# Side-chain swaps in a minibinder against an MqsA family antitoxin

This site posed the problem of covering greasy side chains while accommodating the carboxylates beside them. The target, a bacterial type II toxin-antitoxin system antitoxin of the MqsA family, offered that mixture across loops, strands and a helix.

Target sequence: MSDTSQICPICGGKKTKGKTTLSADLGSGVVVVREVEATICSQCGEEWIDDATARKLEDIVNDARVRQLQVEVAAMK

Starting binder, 78 residues: SGYKEKVKEVLREAAEILREQGFTDAAEMVEEFVDKVDQAETKQEILTEFVRGVKKLSFREQVEAKKFLDDIREAAND

Predicted complex (target, then binder):
């Protein structure tokens, strides 16, 4: 079954591969992760990441939460 | 108004699937969103408000919930 991964389901714009910076609010702090691979809508800016990337992001966030970091800036490997 | 009922049906099925997969926060977000569909003024508002709810989820749950965006859009376009 064909998927429409090149077309943004929200606004109809074109999605292209790129890198982005994502953040997570820990309440007591914030984690910023640079160089995250994503597909990004050129029209509305919404971003899609795959499951593997999401799992890595959650590991980074959980580690920061356990370490009680107020600000953490990391980069995806 | 027919498209809103189709959207709600898609959302209820999505919530059931998400819950079965263990994505409880995503399922709850989607279940709460079903109640808001009738309040939307436009088809586009349904899509943008769904995404607003998704962005409150963990990254993994965002990925899983976004998989239903195409189904929601198709139901809204009827």
């Amino acid at each position: 079954m064909s998927d429409t991964s090149q077309i943004c389901p929200i606004c109809g714009g074109k999605k292209t591969k790129g890198k982005t910076t994502l953040s997570a609010d820990l309440g007591s702090g914030v984690v910023v992760v640079r160089e995250v691979e994503a597909t990004i809508c050129s029209q509305c800016g919404e971003e899609w990441i795959d499951d593997a990337t999401a799992r890595k992001l959650e590991d980074i966030v959980n580690d920061a939460r356990v370490r009680q970091l107020q600000v953490e800036v990391a980069a995806m490997k | 108004s027919g498209y809103k009922e189709k959207v709600k049906e898609v959302l209820r099925e999505a919530a059931e699937i998400l819950r079965e997969q263990g994505f409880t926060d995503a399922a709850e977000m989607v279940e709460e969103f079903v109640d808001k569909v009738d309040q939307a003024e436009t088809k586009q508002e349904i899509l943008t408000e769904f995404v607003r709810g998704v962005k409150k989820l963990s990254f993994r749950e965002q990925v899983e919930a976004k998989k239903f965006l195409d189904d929601i859009r198709e139901a809204a376009n009827d």

All structures and binding outcomes here were computed, with no measured affinities behind them.

In the starting model, binder helix 3 met target I10 through Q44, L47 and V51. On binder helix 4, F59 lay against target L22, A24, A54 and L57, R60 paired with target D51, and K66 paired with target E46. Each mutant was built from the best design so far, called the template, and compared with it. All swaps were in the binder.

## L47I and F59L

With L47I and F59L installed, the binder was predicted to be far inferior. Binder I47 still met target I10, but L59 only grazed target L22, where phenylalanine had covered a patch spanning strand and helix. Binder S58 also lost its hydrogen bond to target E58. Leucine was probably too small for the patch, although neither swap was tested alone.

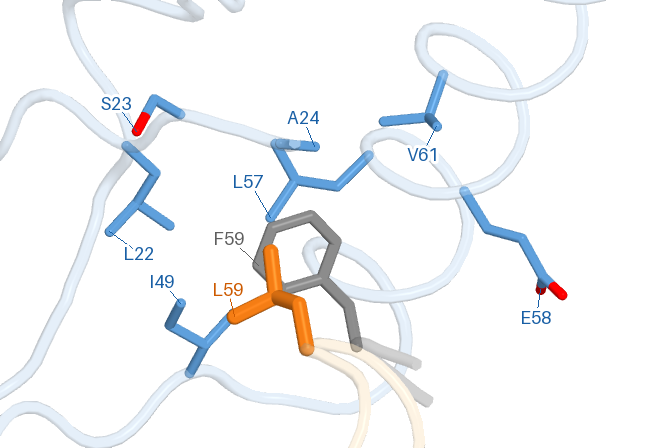
Binder F59L near target L22, A24 and L57, with the old side chain gray, the new one orange and target residues blue. The close-ups each come from a single predicted structure, whose polar contacts are dashed; a bond that most other predictions lack is treated as absent in the text.

## S58H and F59H

Versus the template, the S58H/F59H mutant was probably a much weaker binder. Binder H58 found no steady partner, giving up the serine's hydrogen bond to target E58. H59 reached target L22 and L57 but not A24 or A54, suggesting that a smaller, polar ring suited this surface poorly.

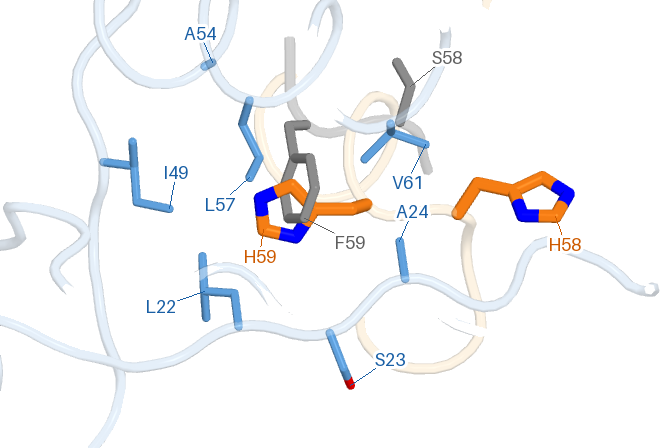
Binder F59H and S58H beside target L22, A24, A54 and L57.

## V51P, E61S, V63I and D70E

Predicted binding after V51P, E61S, V63I and D70E was far worse than the template's. The mutant could not be placed reliably, so its contacts were unknown. Proline lacks a backbone amide hydrogen and may have distorted binder helix 3 where valine had touched target I10.

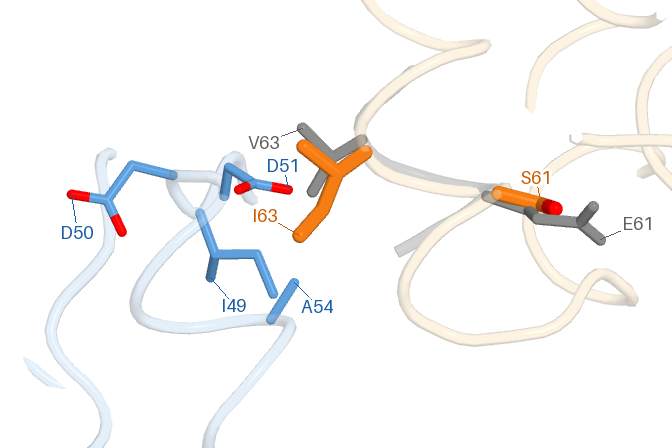
Binder V63I and E61S, laid onto the template's pose, near target I49, D50, D51 and A54.

## L47F, F59I, V63T and R73H

With L47F, F59I, V63T and R73H, the binder was expected to be inferior. Binder F47 and H73 kept their contacts with target I10 and P9, respectively, while T63 moved from target I49 and D50 to A54. Binder I59 held target A54 and L57 but let go of L22 and A24. Uncovering the strand side of the patch was a plausible cost.

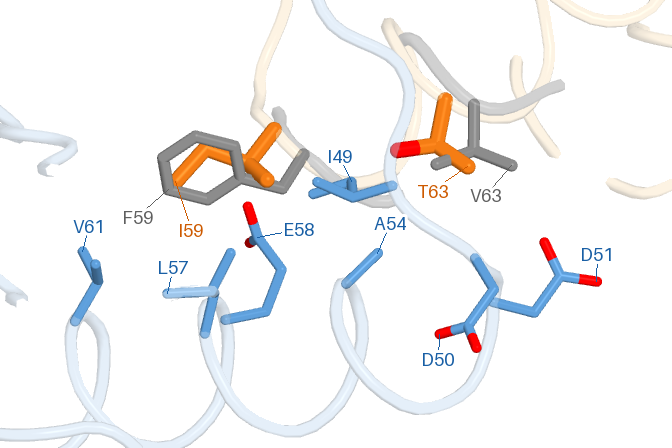
Binder F59I and V63T near target I49, D50, A54 and L57.

## R60M and E61Q

The R60M/E61Q mutant was probably about as good a binder as the template, which was kept. Methionine could not make arginine's salt bridge to target D51, but it preserved the packing on target A54, R55 and E58 and removed a positive charge near R55. Binder K67 picked up target D51, and binder Q61 had no steady contact. The long nonpolar stem of residue 60 seemed to matter more than its charge.

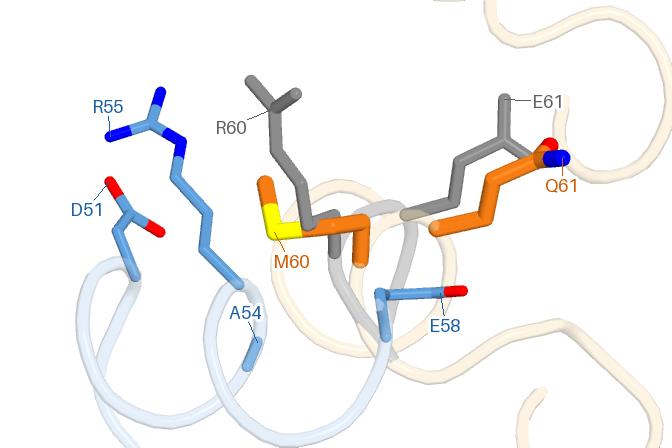
Binder R60M and E61Q facing target D51, A54, R55 and E58.

## Q44H, L47I, V51I and V63I

Binding after Q44H, L47I, V51I and V63I was modelled as far worse than the template's. Binder H44 lost glutamine's hydrogen bond to the target I10 backbone, while I47 and I51 still packed on I10. Binder I63 extended to target A54, which binder F59 no longer touched. Crowding was possible, but these modest shifts did not explain so large a drop.

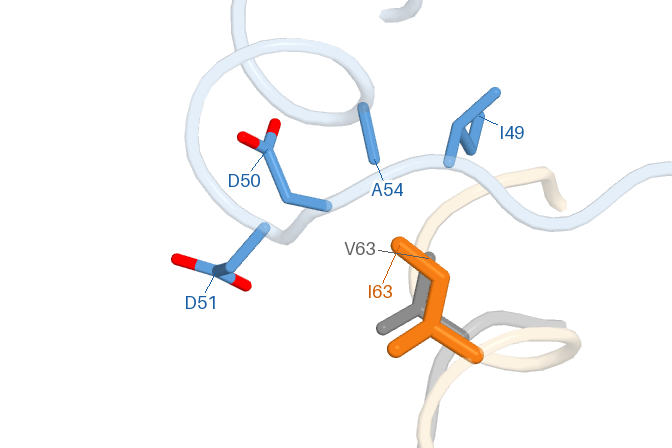
Binder V63I beside target I49, D50, D51 and A54.

## R60I, E61Q, K66F and D70E

Carrying R60I, E61Q, K66F and D70E, the binder was predicted to be greatly inferior, and no dependable complex emerged. Binder K66 had lain along target E46 and W48, pairing with E46 and hydrogen bonding to the target E47 backbone. Phenylalanine could supply neither polar interaction, though the other swaps may have contributed.

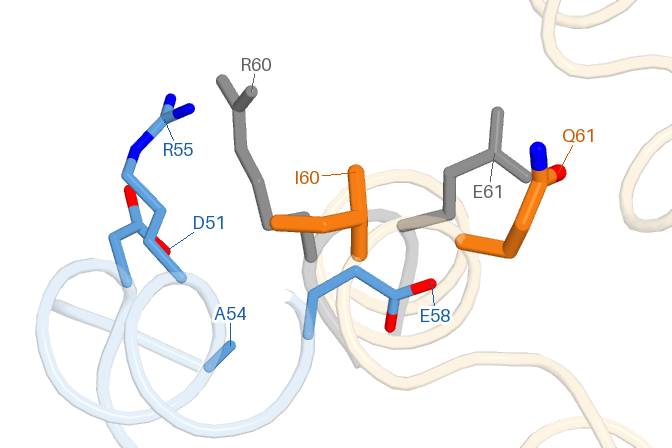
Binder R60I and E61Q with target D51, A54, R55 and E58.

## D35E, V51A, G53Q and R73H

Versus the template, the D35E/V51A/G53Q/R73H mutant was probably the stronger binder. Binder A51 only brushed target I10 and E46, and H73 stayed on target P9. Binder L69 gained packing on target I10 and W48, while binder Q44 lost its hydrogen bond.

Neither binder position 35 nor 53 steadily touched the target, before or after. Replacing glycine may have steadied helix 3, and the smaller alanine may have let the helices settle differently, but no swap could be credited alone. All four were carried into the new template.

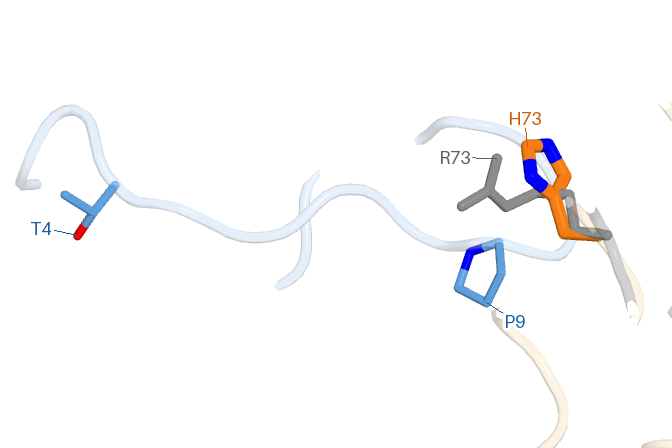
Binder R73H beside target T4 and P9.

## L47I, A51D, R60Q and V63L

Computed binding after L47I, A51D, R60Q and V63L fell far below the new template's. The mutant's position on the target was uncertain. The aspartate at binder position 51 would have sat near hydrophobic target I10 and acidic target E46, an unfavorable setting for a carboxylate and one possible cause.

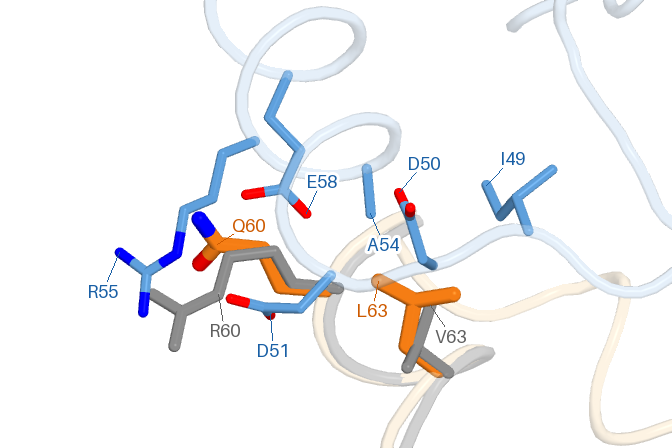
Binder R60Q and V63L, overlaid on the template's pose, near target I49, D51, A54 and R55.

## L47K, K55V, F59L and R60Y

With L47K, K55V, F59L and R60Y in place, the binder was expected to be far inferior. No trustworthy arrangement was found. The swaps put a charge where binder L47 had covered target I10 and removed the ring that had spanned target L22, A24, I49 and L57, so both hydrophobic contacts may have suffered.

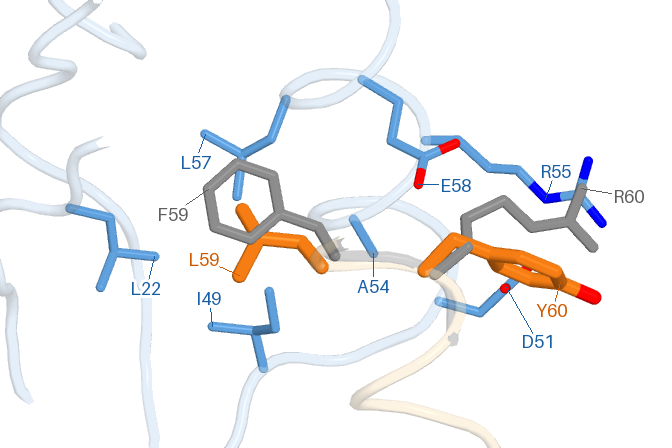
Binder F59L and R60Y, superimposed on the template's pose, near target L22, A54, R55 and L57.

## F59R and K66R

Against the template, the F59R/K66R mutant was probably much the weaker binder. It did not dock convincingly. Binder R66 retained the positive charge that had paired with target E46, whereas R59 brought a charge to a largely nonpolar patch, making it the likelier culprit.

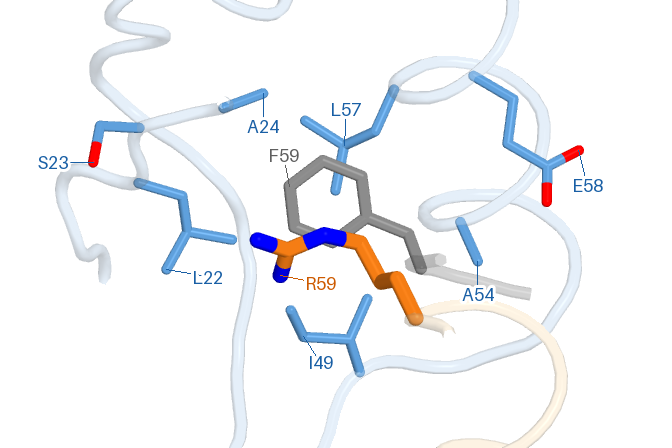
Binder F59R with target L22, A24, I49 and L57.

## A51E and D70Y

Binding after A51E and D70Y was predicted to be far worse than the template's. Binder Y70 packed on target T4 and P9 and hydrogen bonded to target K15, where aspartate had only skimmed P9. Binder Q44 regained its hydrogen bond. E51 packed on target I10 but placed its carboxylate near target E46, and that repulsion may have outweighed the added contacts.

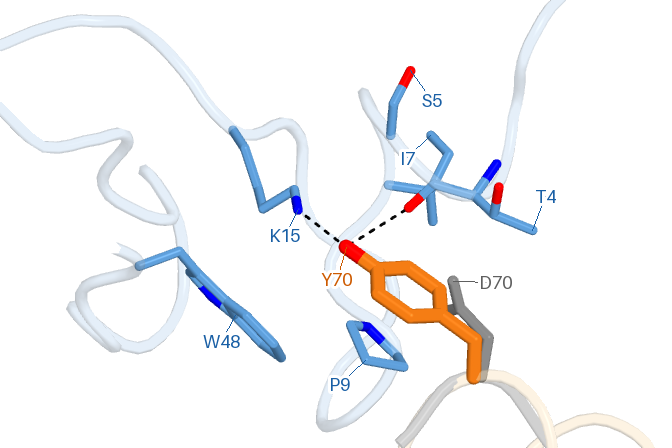
Binder D70Y near target T4, P9 and K15.

## A51N, F59Y, D70Y and H73I

With A51N, F59Y, D70Y and H73I installed, the binder was modelled as greatly inferior. Hydrogen bonds formed from binder N51 to target E46, binder Y59 to the target S23 backbone, and binder Y70 to target K15. However, Y59 lost phenylalanine's packing on target A24 and I49, and binder I73 hardly reached target P9. The new polar bonds apparently did not repay the lost packing and the cost of shedding water.

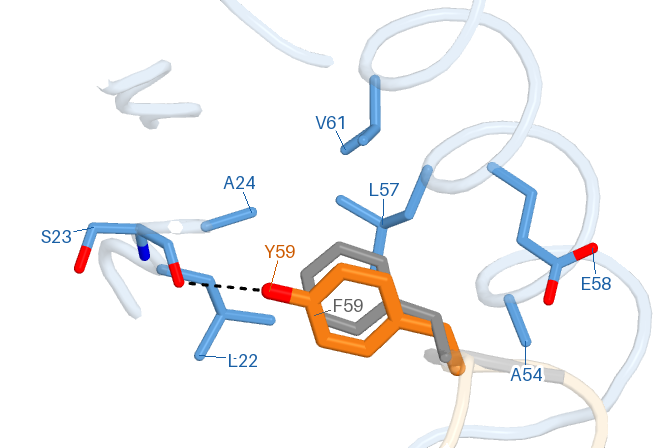
Binder F59Y among target L22, S23, A24 and L57.

## F59Q and V63N

Compared with the template, the F59Q/V63N mutant was probably a far weaker binder. Binder Q59 made only glancing contact with target L22 and I49, and binder S58 lost its bond to target E58. N63 traded valine's packing on target I49 for a hydrogen bond to target D51. The amides likely left too much hydrophobic surface uncovered.

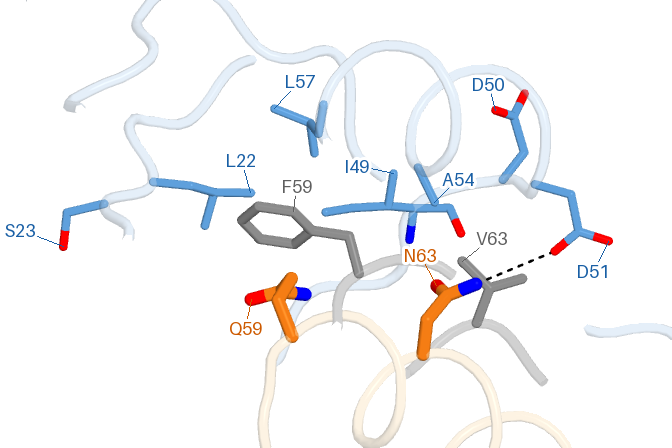
Binder F59Q and V63N near target L22, I49, D51 and L57.

## F59L and K66L

Expected binding after F59L and K66L was much worse than the template's, and the modelling settled on no clear binding mode. Leucine offered neither phenylalanine's broad face for the patch around target L22 nor lysine's charge for target E46. The two costs could not be separated.

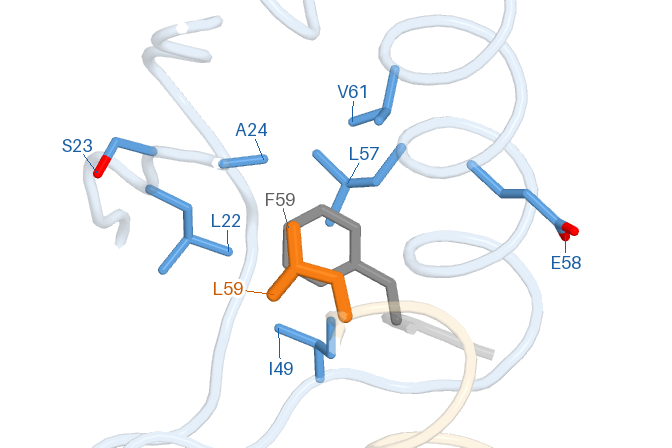
Binder F59L with target L22, A24, I49 and L57.

## V54A and V63T

With V54A and V63T installed, the binder was predicted to be superior. Where valine had packed on target I49, the similarly shaped binder T63 hydrogen bonded to that residue's backbone and packed on target D51. Binder K67 replaced binder R60 as the salt-bridge partner of D51, and binder L69 left target I10.

Binder position 54 had no steady target contact as either residue, though alanine may have favored the helix. The threonine's bond was an appealing explanation, but it had not formed in the earlier V63T mutant, and neither swap was isolated. Both were carried into the template.

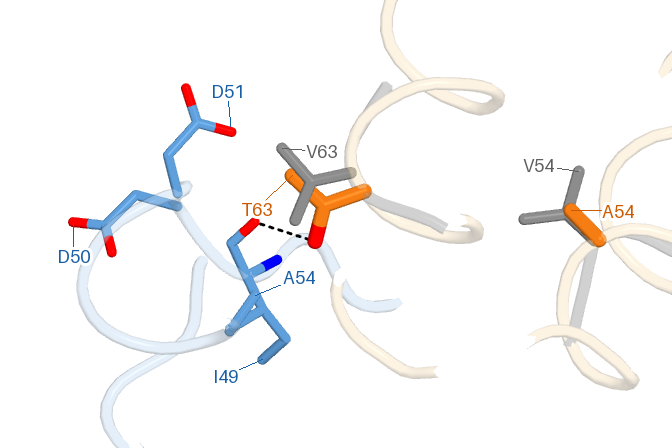
Binder V63T and V54A, shown with target I49, D50, D51 and A54.

## R60D and D70F

Versus this template, the R60D/D70F mutant was probably the weaker binder. Binder D60 lost arginine's packing on target A54 and R55 and put a negative charge beside target E58. The hydrogen bonds from binder S58 and T63 also disappeared, while F70, like the aspartate before it, scarcely touched target P9. A short, acidic residue 60 seemed the likelier problem.

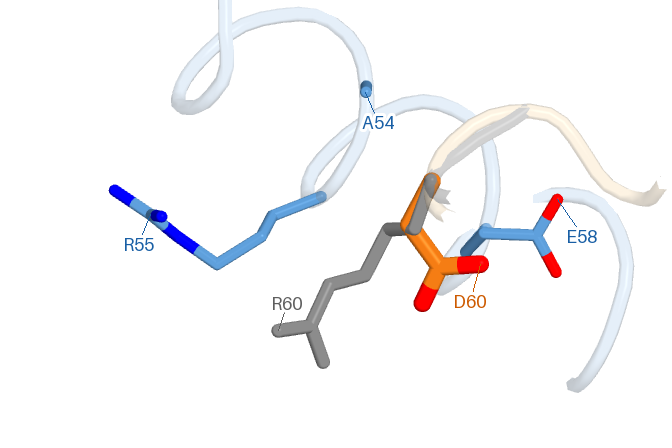
Binder R60D facing target A54, R55 and E58.

## T48G, R60Y, E64D and K67N

Predicted binding after T48G, R60Y, E64D and K67N was far below the template's. Binder Y60 packed on and hydrogen bonded to target R55 but left target A54 and E58, and binder S58 lost its bond. N67 gave up the salt bridge to target D51, while binder D64 kept a like charge nearby. Binder G48 still just brushed target I10 and may have loosened helix 3.

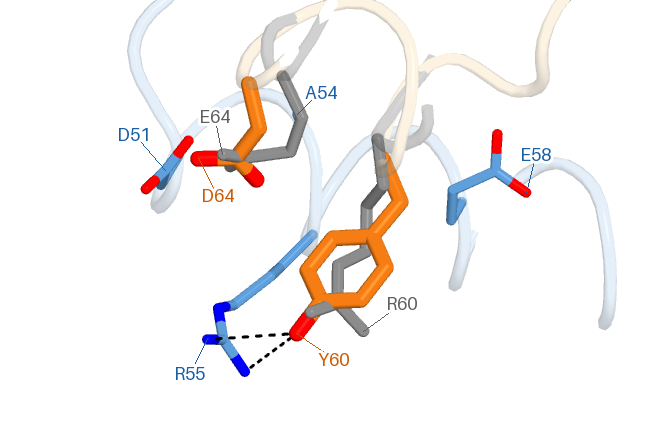
Binder R60Y and E64D near target D51, A54, R55 and E58.

## The best design

The best design carried D35E, V51A, G53Q, V54A, V63T and R73H. It was predicted to bind far better than the start, with a confidently modelled interface.

Its sequence: SGYKEKVKEVLREAAEILREQGFTDAAEMVEEFVEKVDQAETKQEILTEFARQAKKLSFREQTEAKKFLDDIHEAAND

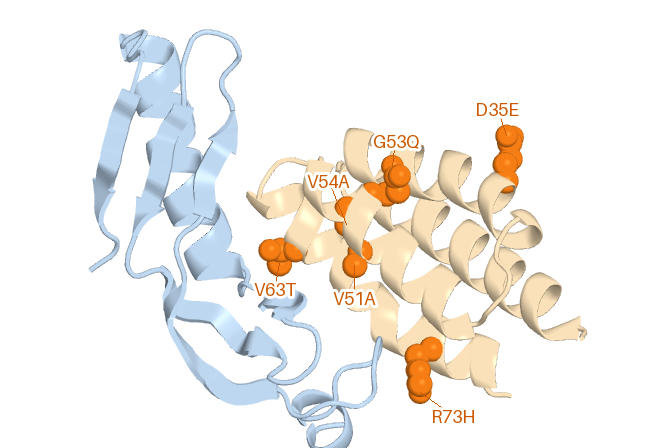
The whole final complex, with the target pale blue, the binder pale orange and side chains that differed from the start as orange spheres.

## What this target wanted from a binder

Swaps always came in groups, so these preferences were inferences. Most consistently, the predictions favored phenylalanine at binder position 59, covering target L22, A24, A54, L57 and V61. Every mutant that replaced it fared worse, whether with an aliphatic, polar, charged or other aromatic residue. They also favored lysine at binder position 66, long enough to lie on target W48 while pairing with target E46 and bonding to the E47 backbone.

Along the target helix, the predictions favored a long, flexible side chain at binder position 60, with methionine apparently able to stand in for arginine. Small hydroxyl residues fitted nearby: binder S58 bonded to target E58, and binder T63 to the target I49 backbone. Binder K67 supplied a positive charge for target D51.

At the target's P9 and I10 loop, the favored design packed with binder Q44, L47, L69 and H73, the last also bonding to the P9 backbone, and had a small alanine at binder position 51. The predictions argued against binder carboxylates facing target E46 or E58, proline or added glycine in helix 3, and extra hydrogen bonds gained at the expense of hydrophobic packing.